# Rare lipoprotein A and a Three-Helix Minibinder: Reading the Interface

The surface in question was a mixed one. A helix offered a tryptophan and then a run of small residues, which left a shallow, greasy face. Beside it ran the edge of a strand with exposed backbone, and around that lay loops carrying acidic and basic side chains close together. The target was rare lipoprotein A from Crossiella, possibly one domain of it, and the binder was a 63-residue minibinder of three helices.

Target sequence: MPRRLFPLLAATTLLLAGPGVAAADPSGPPVLDCKASWYGVEGQPDRMTAYGERFDRLAMTTGARDWGHNTLLRVTWTGTGKSVEVRVNDFSPNAEAHPERCVNLTWAAFGALAPQSAGVLPVRVERLN

Starting binder sequence: MSVREEILRRLRELRSEMESRTLRTMISAFIRVIENFPGSDAKMRSEFEEFKRKVRELARAEQ

On the target, the helix ran through Trp107, Ala108, Gly111 and Ala112, the strand through Lys82, Ser83 and Val84, and the charged loops held Glu42, Asp56 and Arg57, with Leu58 and Met60 nearby. Every structure and every outcome here was computed, not measured; a structure prediction model supplied the expected effects, and real binding may not follow them.

## The Middle Helix: First Look

The first variant made one replacement in the binder's second helix, Arg32His. Think of Arg32His as a predicted downgrade to binding. The model had not settled on a placement for the starting design, and it did not settle on one here either. With no trustworthy contacts before or after, the structures could not explain the result. The starting design remained the incumbent.

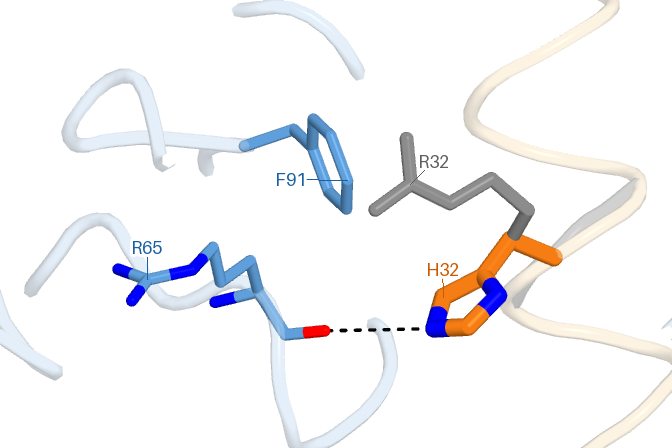
Close-up of Arg32His, the old binder laid onto the new pose, with target residues Arg65 and Phe91 drawn; the old side chain is gray, the new one orange and the target blue. These views use one predicted model apiece and draw its polar contacts as dashes; the description keeps to bonds found in a majority of the models.

## The Third Helix and the Charged Loops

The next variant combined Glu6Arg/Lys43Arg/Lys52Met, one replacement in the first helix and two in the third. Against the target, it was predicted to perform far better than the running best. The binder now had a confident placement, in which its Arg43 formed a salt bridge with the target's Glu42. Arg6 and Met52 made no lasting contact with the target. Opposite charges plausibly helped at position 43, but the three replacements arrived together, so none could be given the credit. This variant became the incumbent.

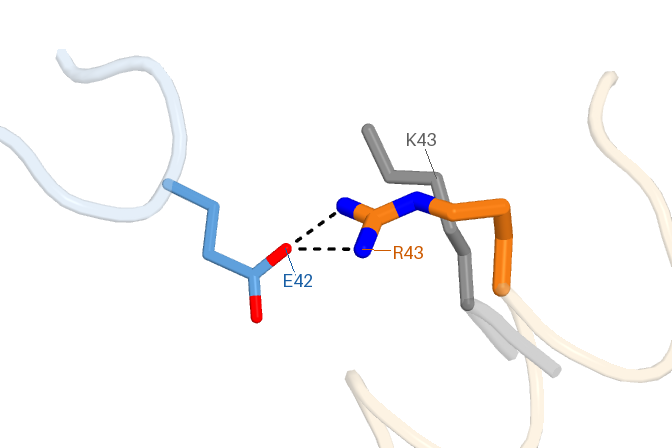
Close-up of Lys43Arg, with target residue Glu42 drawn.

Three replacements on the third helix followed: Ser46Gly/Glu47Arg/Glu50Asp. The variant's predicted binding to the target fell far short of the running best. In the incumbent, Ser46 hydrogen-bonded to the target's Glu42. Glu47 and Glu50 both formed salt bridges with the target's Arg57, despite sitting near the like-charged Glu42, and they also lay against Trp107 and Leu58 respectively. The variant lost its confident placement, so its new contacts could not be read. One likely contributor was Arg47, which would have brought positive charge towards Arg57, though the trio could not be separated. The incumbent stayed.

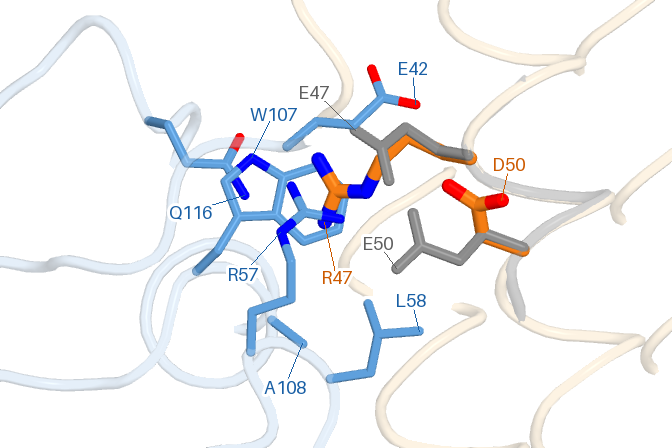
Close-up of Glu50Asp/Glu47Arg, the variant laid onto the earlier design's pose, with target residues Glu42, Arg57, Leu58, Trp107, Ala108 and Gln116 drawn.

## The Middle Helix and the Loop After It

Back on the second helix, the next replacement was Ala29Val. Think of Ala29Val as an upgrade to binding, and a large one by prediction. Alanine had touched the target's Met60, and valine kept that contact. Elsewhere, the binder's Pro38 gained a contact with Ser117, while its Phe51 lost one with Leu58. The inference was modest: valine is larger than alanine and could cover more of the greasy Met60. The valine was carried forward in the new incumbent.

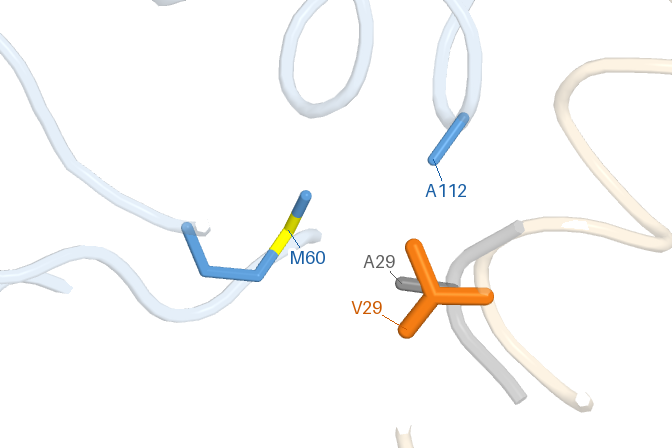
Close-up of Ala29Val, with target residues Met60 and Ala112 drawn.

The same helix then took a pair, Val29Met/Arg32Ser. Against the target, this variant was predicted to perform far worse than the running best. The incumbent's Val29 rested against Met60, while its Arg32 side chain hydrogen-bonded to the backbone of the target's Ser83 and Ala112 and also lay along Ala112. No reliable placement survived the change. Serine is much shorter than arginine and probably could not span the same contacts, but the methionine may have contributed too. The incumbent was unchanged.

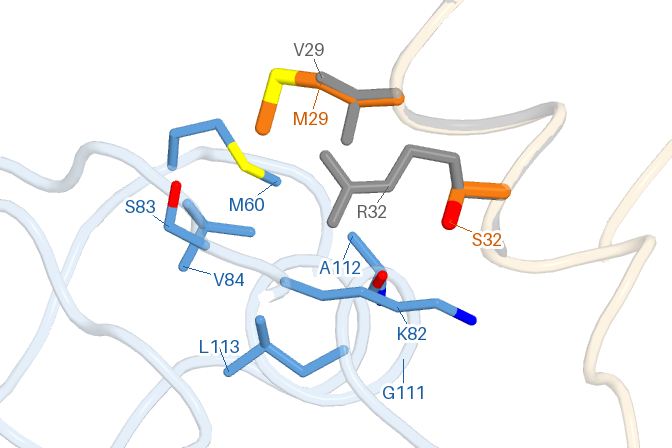
Close-up of Val29Met/Arg32Ser, the variant laid onto the earlier design's pose, with target residues Met60, Lys82, Ser83, Val84, Gly111, Ala112 and Leu113 drawn.

In the loop after that helix, the replacement was Pro38Leu. The variant's binding to the target was predicted to underperform the running best. Proline had touched both Pro115 and Ser117 on the target; leucine kept only Pro115. The binder's Asn36 gained a hydrogen bond from its side chain to the backbone of Ala112, yet the prediction still fell. Leucine offers no polar group to Ser117, which may be part of the reason. Proline stayed in the incumbent.

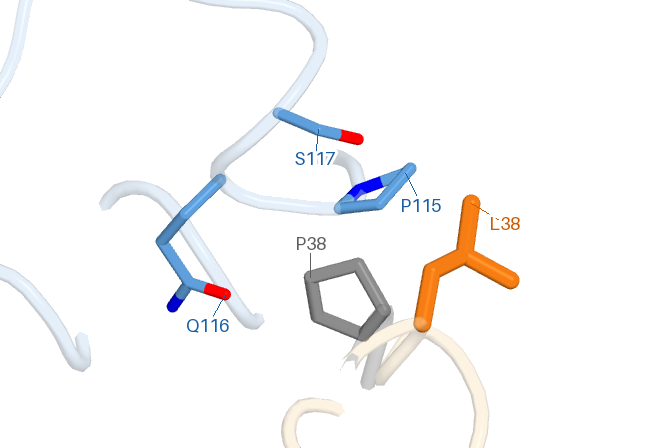
Close-up of Pro38Leu, with target residues Pro115, Gln116 and Ser117 drawn.

## Charge and Contact Across Both Helices

On the third helix, the next variant carried Arg43Tyr alone. Think of Arg43Tyr as a downgrade to binding, with a large predicted loss. The arginine had formed a salt bridge with the target's Glu42, and tyrosine has no positive charge with which to replace it. The placement was no longer confident, so whatever tyrosine did instead could not be described. The incumbent kept its arginine.

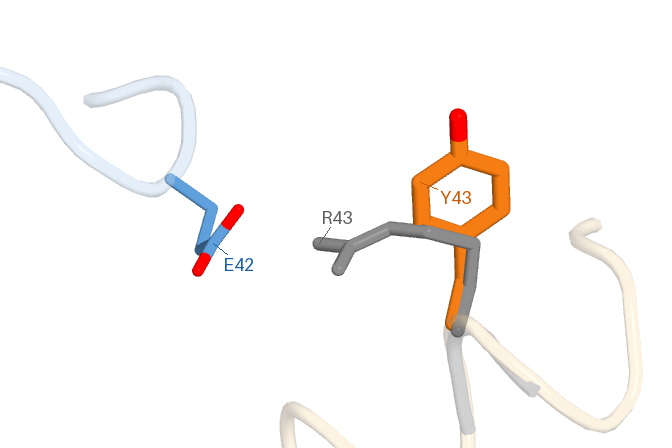
Close-up of Arg43Tyr, the variant laid onto the earlier design's pose, with target residue Glu42 drawn.

Then came a triple spanning both helices, Val29Arg/Arg32Phe/Arg43His. Against the target, the variant was predicted to perform far worse than the running best. Three established contacts were put at risk: Val29 against Met60, Arg32 with the backbone of Ser83 and Ala112, and Arg43 with Glu42. The new complex had no dependable placement. Phenylalanine cannot make arginine's side-chain hydrogen bonds, a plausible cost, but the shares of the three replacements remained unknown. The incumbent held.

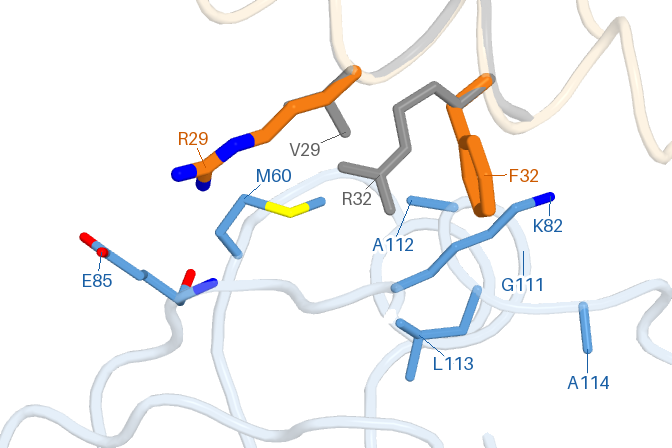
Close-up of Arg32Phe/Val29Arg, the variant laid onto the earlier design's pose, with target residues Met60, Lys82, Glu85, Gly111, Ala112, Leu113 and Ala114 drawn.

The following variant paired Arg32Glu/Phe37Asp, at the second helix and the loop just beyond it. Its predicted binding to the target underperformed the running best by a wide margin. Arg32 had held the backbone of Ser83 and Ala112, and Phe37 had rested against the target's Trp107. Once again the model gave no confident complex. Aspartate is small and charged, a poor substitute for an aromatic ring beside tryptophan, but this pair alone could not show which replacement mattered more. The incumbent was retained.

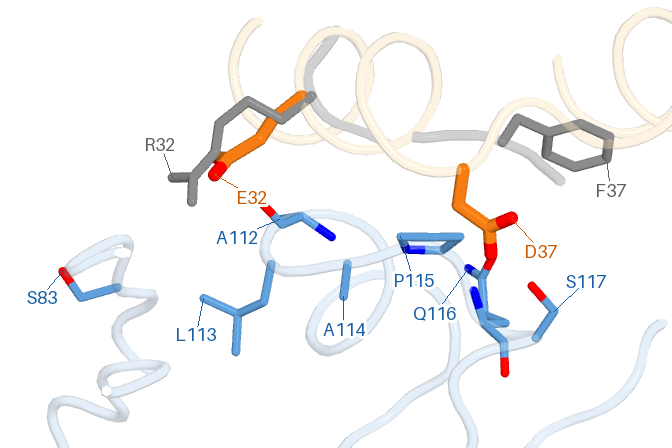
Close-up of Arg32Glu/Phe37Asp, the variant laid onto the earlier design's pose, with target residues Ser83, Ala112, Leu113, Ala114, Pro115, Gln116 and Ser117 drawn.

Further along the third helix, the replacement was Lys54Leu. Think of Lys54Leu as a large downgrade to binding, as the model predicted it. Lysine had done two jobs, forming a salt bridge with the target's Asp56 and lying against Leu58. Leucine could in principle have served the second but not the first, so the missing charge was the likelier problem. The variant's placement was too uncertain to check. Lysine remained.

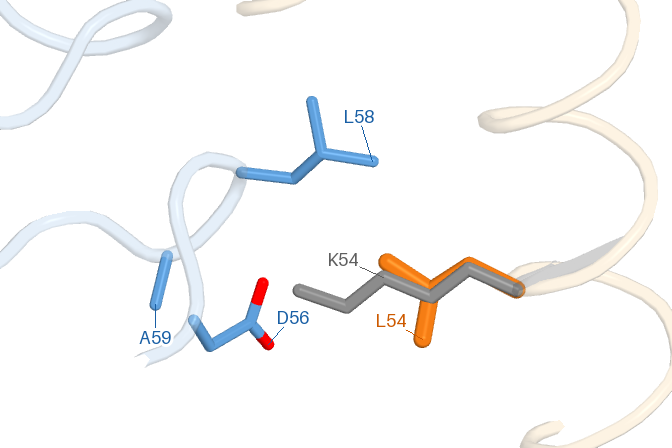
Close-up of Lys54Leu, the variant laid onto the earlier design's pose, with target residues Asp56, Leu58 and Ala59 drawn.

Arg32Glu was next tested by itself. Against the target, the single-replacement variant was predicted to perform far worse than the running best. Here the loss belonged to position 32 alone, with Phe37 intact. The incumbent's arginine had hydrogen-bonded to the backbone of Ser83 and Ala112; glutamate reversed the charge and is shorter, so it was probably unable to do the same work. No confident placement was left to inspect. The incumbent stood.

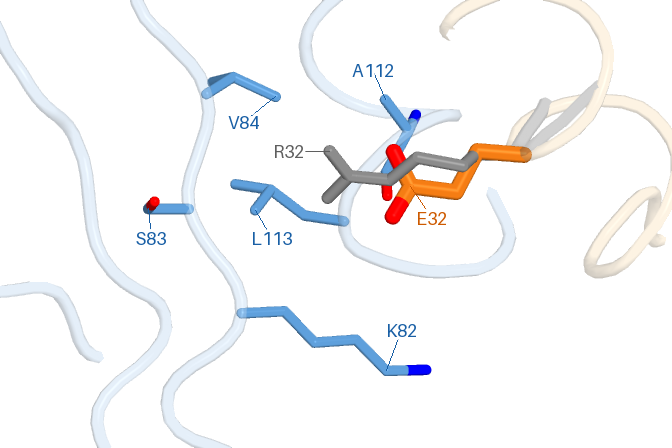
Close-up of Arg32Glu, the variant laid onto the earlier design's pose, with target residues Lys82, Ser83, Val84, Ala112 and Leu113 drawn.

A charge reversal on the third helix came next, Glu50Arg. The variant's predicted binding to the target trailed far behind the running best. Glu50 had formed a salt bridge with the target's Arg57 and touched Leu58, while tolerating the nearby Glu42. Arginine might have suited Glu42, but it would have faced Arg57 with the same charge, which is the likelier reason for the loss. The model could not place the variant confidently. Glutamate was kept.

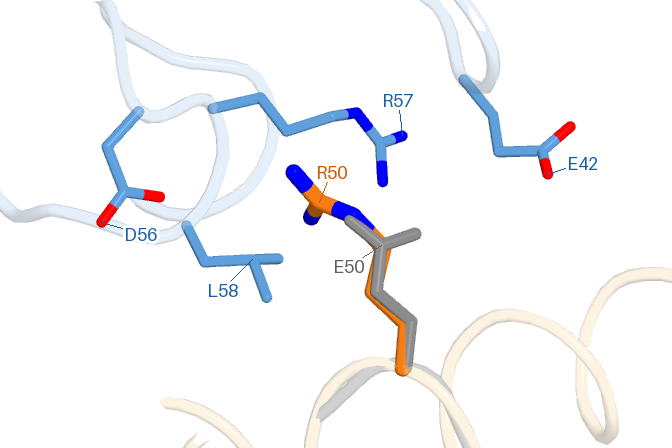
Close-up of Glu50Arg, the variant laid onto the earlier design's pose, with target residues Glu42, Asp56, Arg57 and Leu58 drawn.

Position 43 returned with Arg43Phe. Think of Arg43Phe as a downgrade to binding, again a large one in the prediction. The salt bridge with the target's Glu42 was at stake, and phenylalanine is uncharged and nonpolar. That mismatch plausibly explained the fall, although the variant had no confident placement that could confirm it. The incumbent did not change.

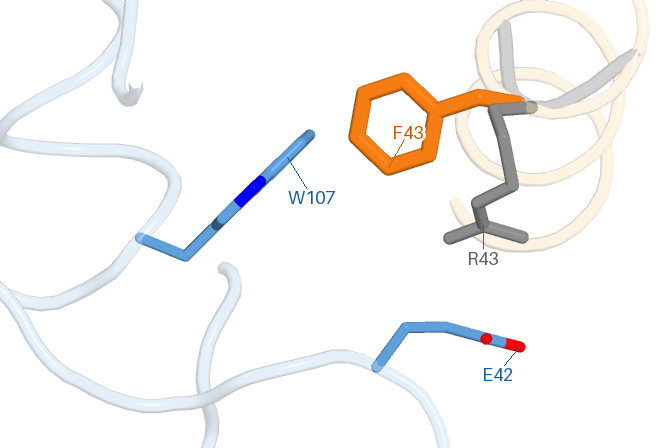
Close-up of Arg43Phe, the variant laid onto the earlier design's pose, with target residues Glu42 and Trp107 drawn.

Two neighbours on the third helix then changed together, Arg43Tyr/Glu47Thr. Against the target, the variant was predicted to perform about on par with the running best. Two salt bridges went, Arg43 with Glu42 and Glu47 with Arg57. In their place, Tyr43 rested against Glu42 and hydrogen-bonded to Arg57, while Thr47 also hydrogen-bonded to Arg57 and kept its neighbour's contact with Trp107. Pro38 lost its contacts with Pro115 and Ser117. The new polar contacts may have offset the lost charge pairs. With no clear gain, the incumbent kept its place.

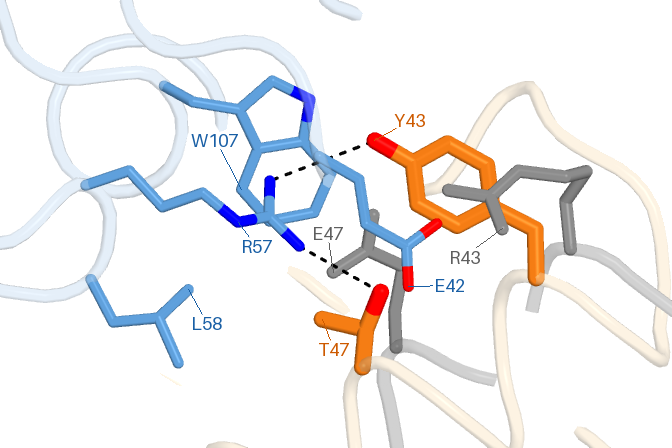
Close-up of Glu47Thr/Arg43Tyr, with target residues Glu42, Arg57, Leu58 and Trp107 drawn.

The same stretch of helix took three replacements, Arg43Ala/Glu47Ala/Glu50Ile. The variant's binding to the target was predicted to underperform the running best, and by a large amount. The incumbent's salt bridges to Glu42 and Arg57 all depended on these three side chains. None of the replacements carries charge or can hydrogen-bond through its side chain, so the loss of polar pairing was a reasonable inference. The placement was not confident, and the individual effects stayed tangled. The incumbent remained.

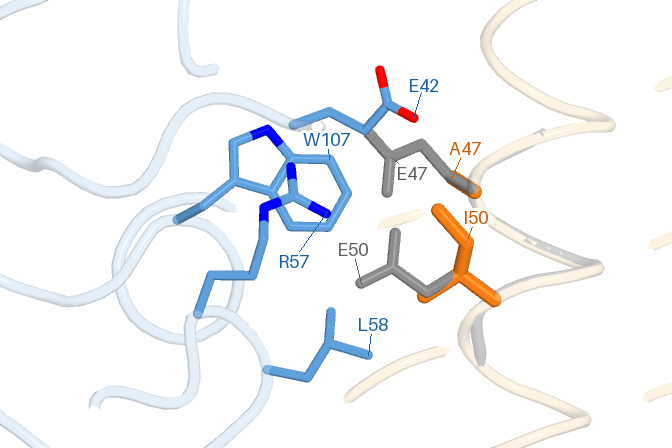
Close-up of Glu50Ile/Glu47Ala, the variant laid onto the earlier design's pose, with target residues Glu42, Arg57, Leu58 and Trp107 drawn.

## The Loop Revisited, and the Helices Around It

One replacement on the first helix joined one in the loop: Arg9Glu/Pro38Asp. Think of Arg9Glu/Pro38Asp as an upgrade to binding, a plain one by prediction. Residue 9 made no lasting target contact before or after. Asp38 kept proline's contact with Pro115 and formed a hydrogen bond with Ser117, and Asn36 gained a side-chain hydrogen bond to the backbone of Ala112. Aspartate's polarity plausibly suited Ser117, but the pair was never split, so Arg9Glu could not be ruled out as a contributor. Both replacements went into the new incumbent.

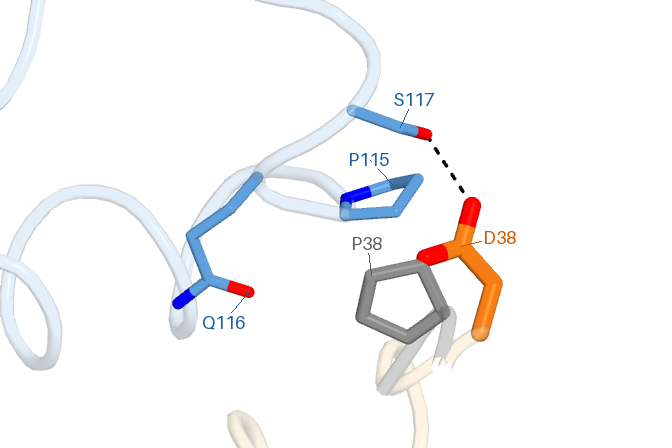
Close-up of Pro38Asp, with target residues Pro115, Gln116 and Ser117 drawn.

The next variant carried Arg32Met/Ser46Tyr, on the second and third helices. Against the target, it was predicted to perform far worse than the running best. This time the contacts could be read. Met32 still rested against Ala112 but lost arginine's hydrogen bonds to the backbone of Ser83 and Ala112. Tyr46 lay against Glu42, where serine had hydrogen-bonded, and Glu50 lost its contact with Leu58. Methionine's lack of a charged, hydrogen-bonding end was a likely cost, though tyrosine may have shared the blame. The incumbent stayed.

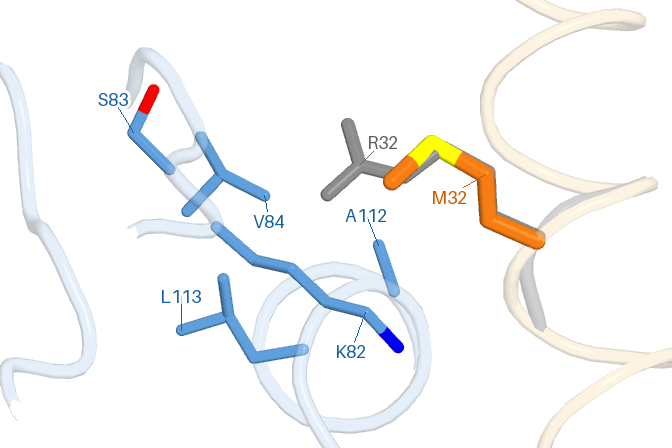
Close-up of Arg32Met, with target residues Lys82, Ser83, Val84, Ala112 and Leu113 drawn.

Another variant combined Val33Leu/Asp38Tyr/Glu47Phe. Its predicted binding to the target fell far below the running best. Val33 had sat against Trp107, Ala108, Gly111 and Ala112; Asp38 had held Ser117 and touched Pro115; Glu47 had paired with Arg57 and lain against Trp107. The variant had no confident placement. Phenylalanine could not keep the charge pairing with Arg57, one plausible cause among three that were not separated. The incumbent was left in place.

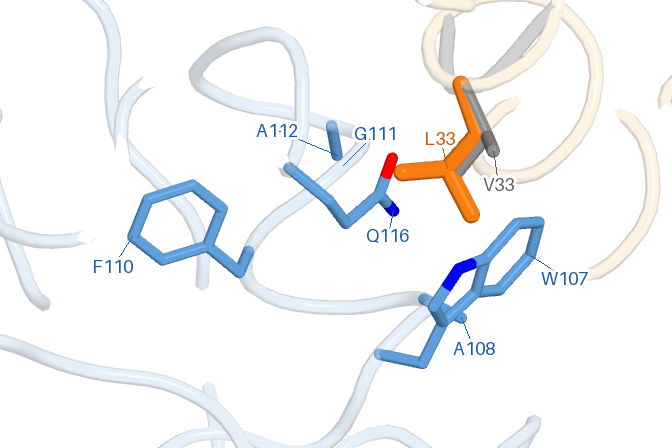
Close-up of Val33Leu, the variant laid onto the earlier design's pose, with target residues Trp107, Ala108, Phe110, Gly111, Ala112 and Gln116 drawn.

## The Whole Interface

The best design overall was the one that brought in Arg9Glu/Pro38Asp, on top of Ala29Val and the earlier Glu6Arg/Lys43Arg/Lys52Met. It was predicted to bind far better than the starting design.

Final binder sequence: MSVRERILERLRELRSEMESRTLRTMISVFIRVIENFDGSDARMRSEFEEFMRKVRELARAEQ

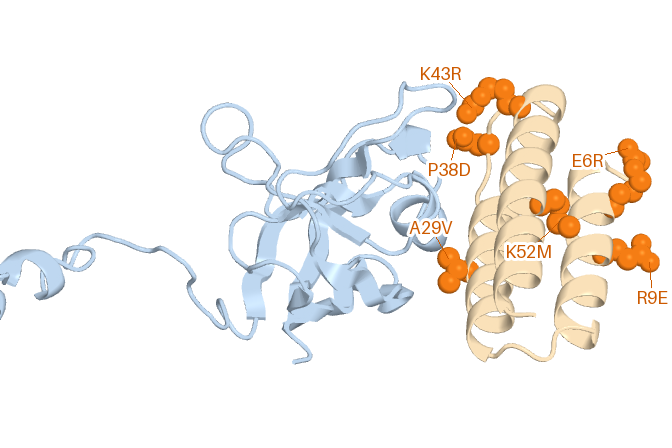
The whole final complex, with the target in pale blue, the binder in pale orange and the side chains that differ from the start as orange spheres.

## What This Target Wants from a Binder

The predictions favored a second helix with small or medium greasy side chains against the target's helix and Met60. Valine beat alanine at position 29. Val33 lay along the small residues, and Phe30 and Phe37 rested against Trp107. Replacements at 33 and 37 were tried only in company, so their individual importance stayed uncertain.

Position 32 favored arginine, whose side chain reached the backbone of Ser83 and Ala112. Glutamate failed there on its own in the predictions; serine, phenylalanine and methionine also accompanied large losses, but always with other replacements.

The third helix needed its charges matched to the loops: Glu50 towards Arg57, and Lys54 towards Asp56. Single replacements at both positions supported this. Glu47 also paired with Arg57, and Arg43 paired with Glu42. Tyrosine or phenylalanine alone at 43 was predicted to be costly, yet tyrosine with Thr47 held level, so polar contacts could sometimes stand in for charge. Ser46 hydrogen-bonded to Glu42, but its own weight was never isolated.

At loop position 38, leucine was disfavored, while aspartate looked promising beside Ser117, with the doubt left by its partner at position 9. Above all, the predictions advised against placing positive charge at position 50, facing Arg57, and against trading the arginine at 32 or the lysine at 54 for side chains that cannot do their polar work.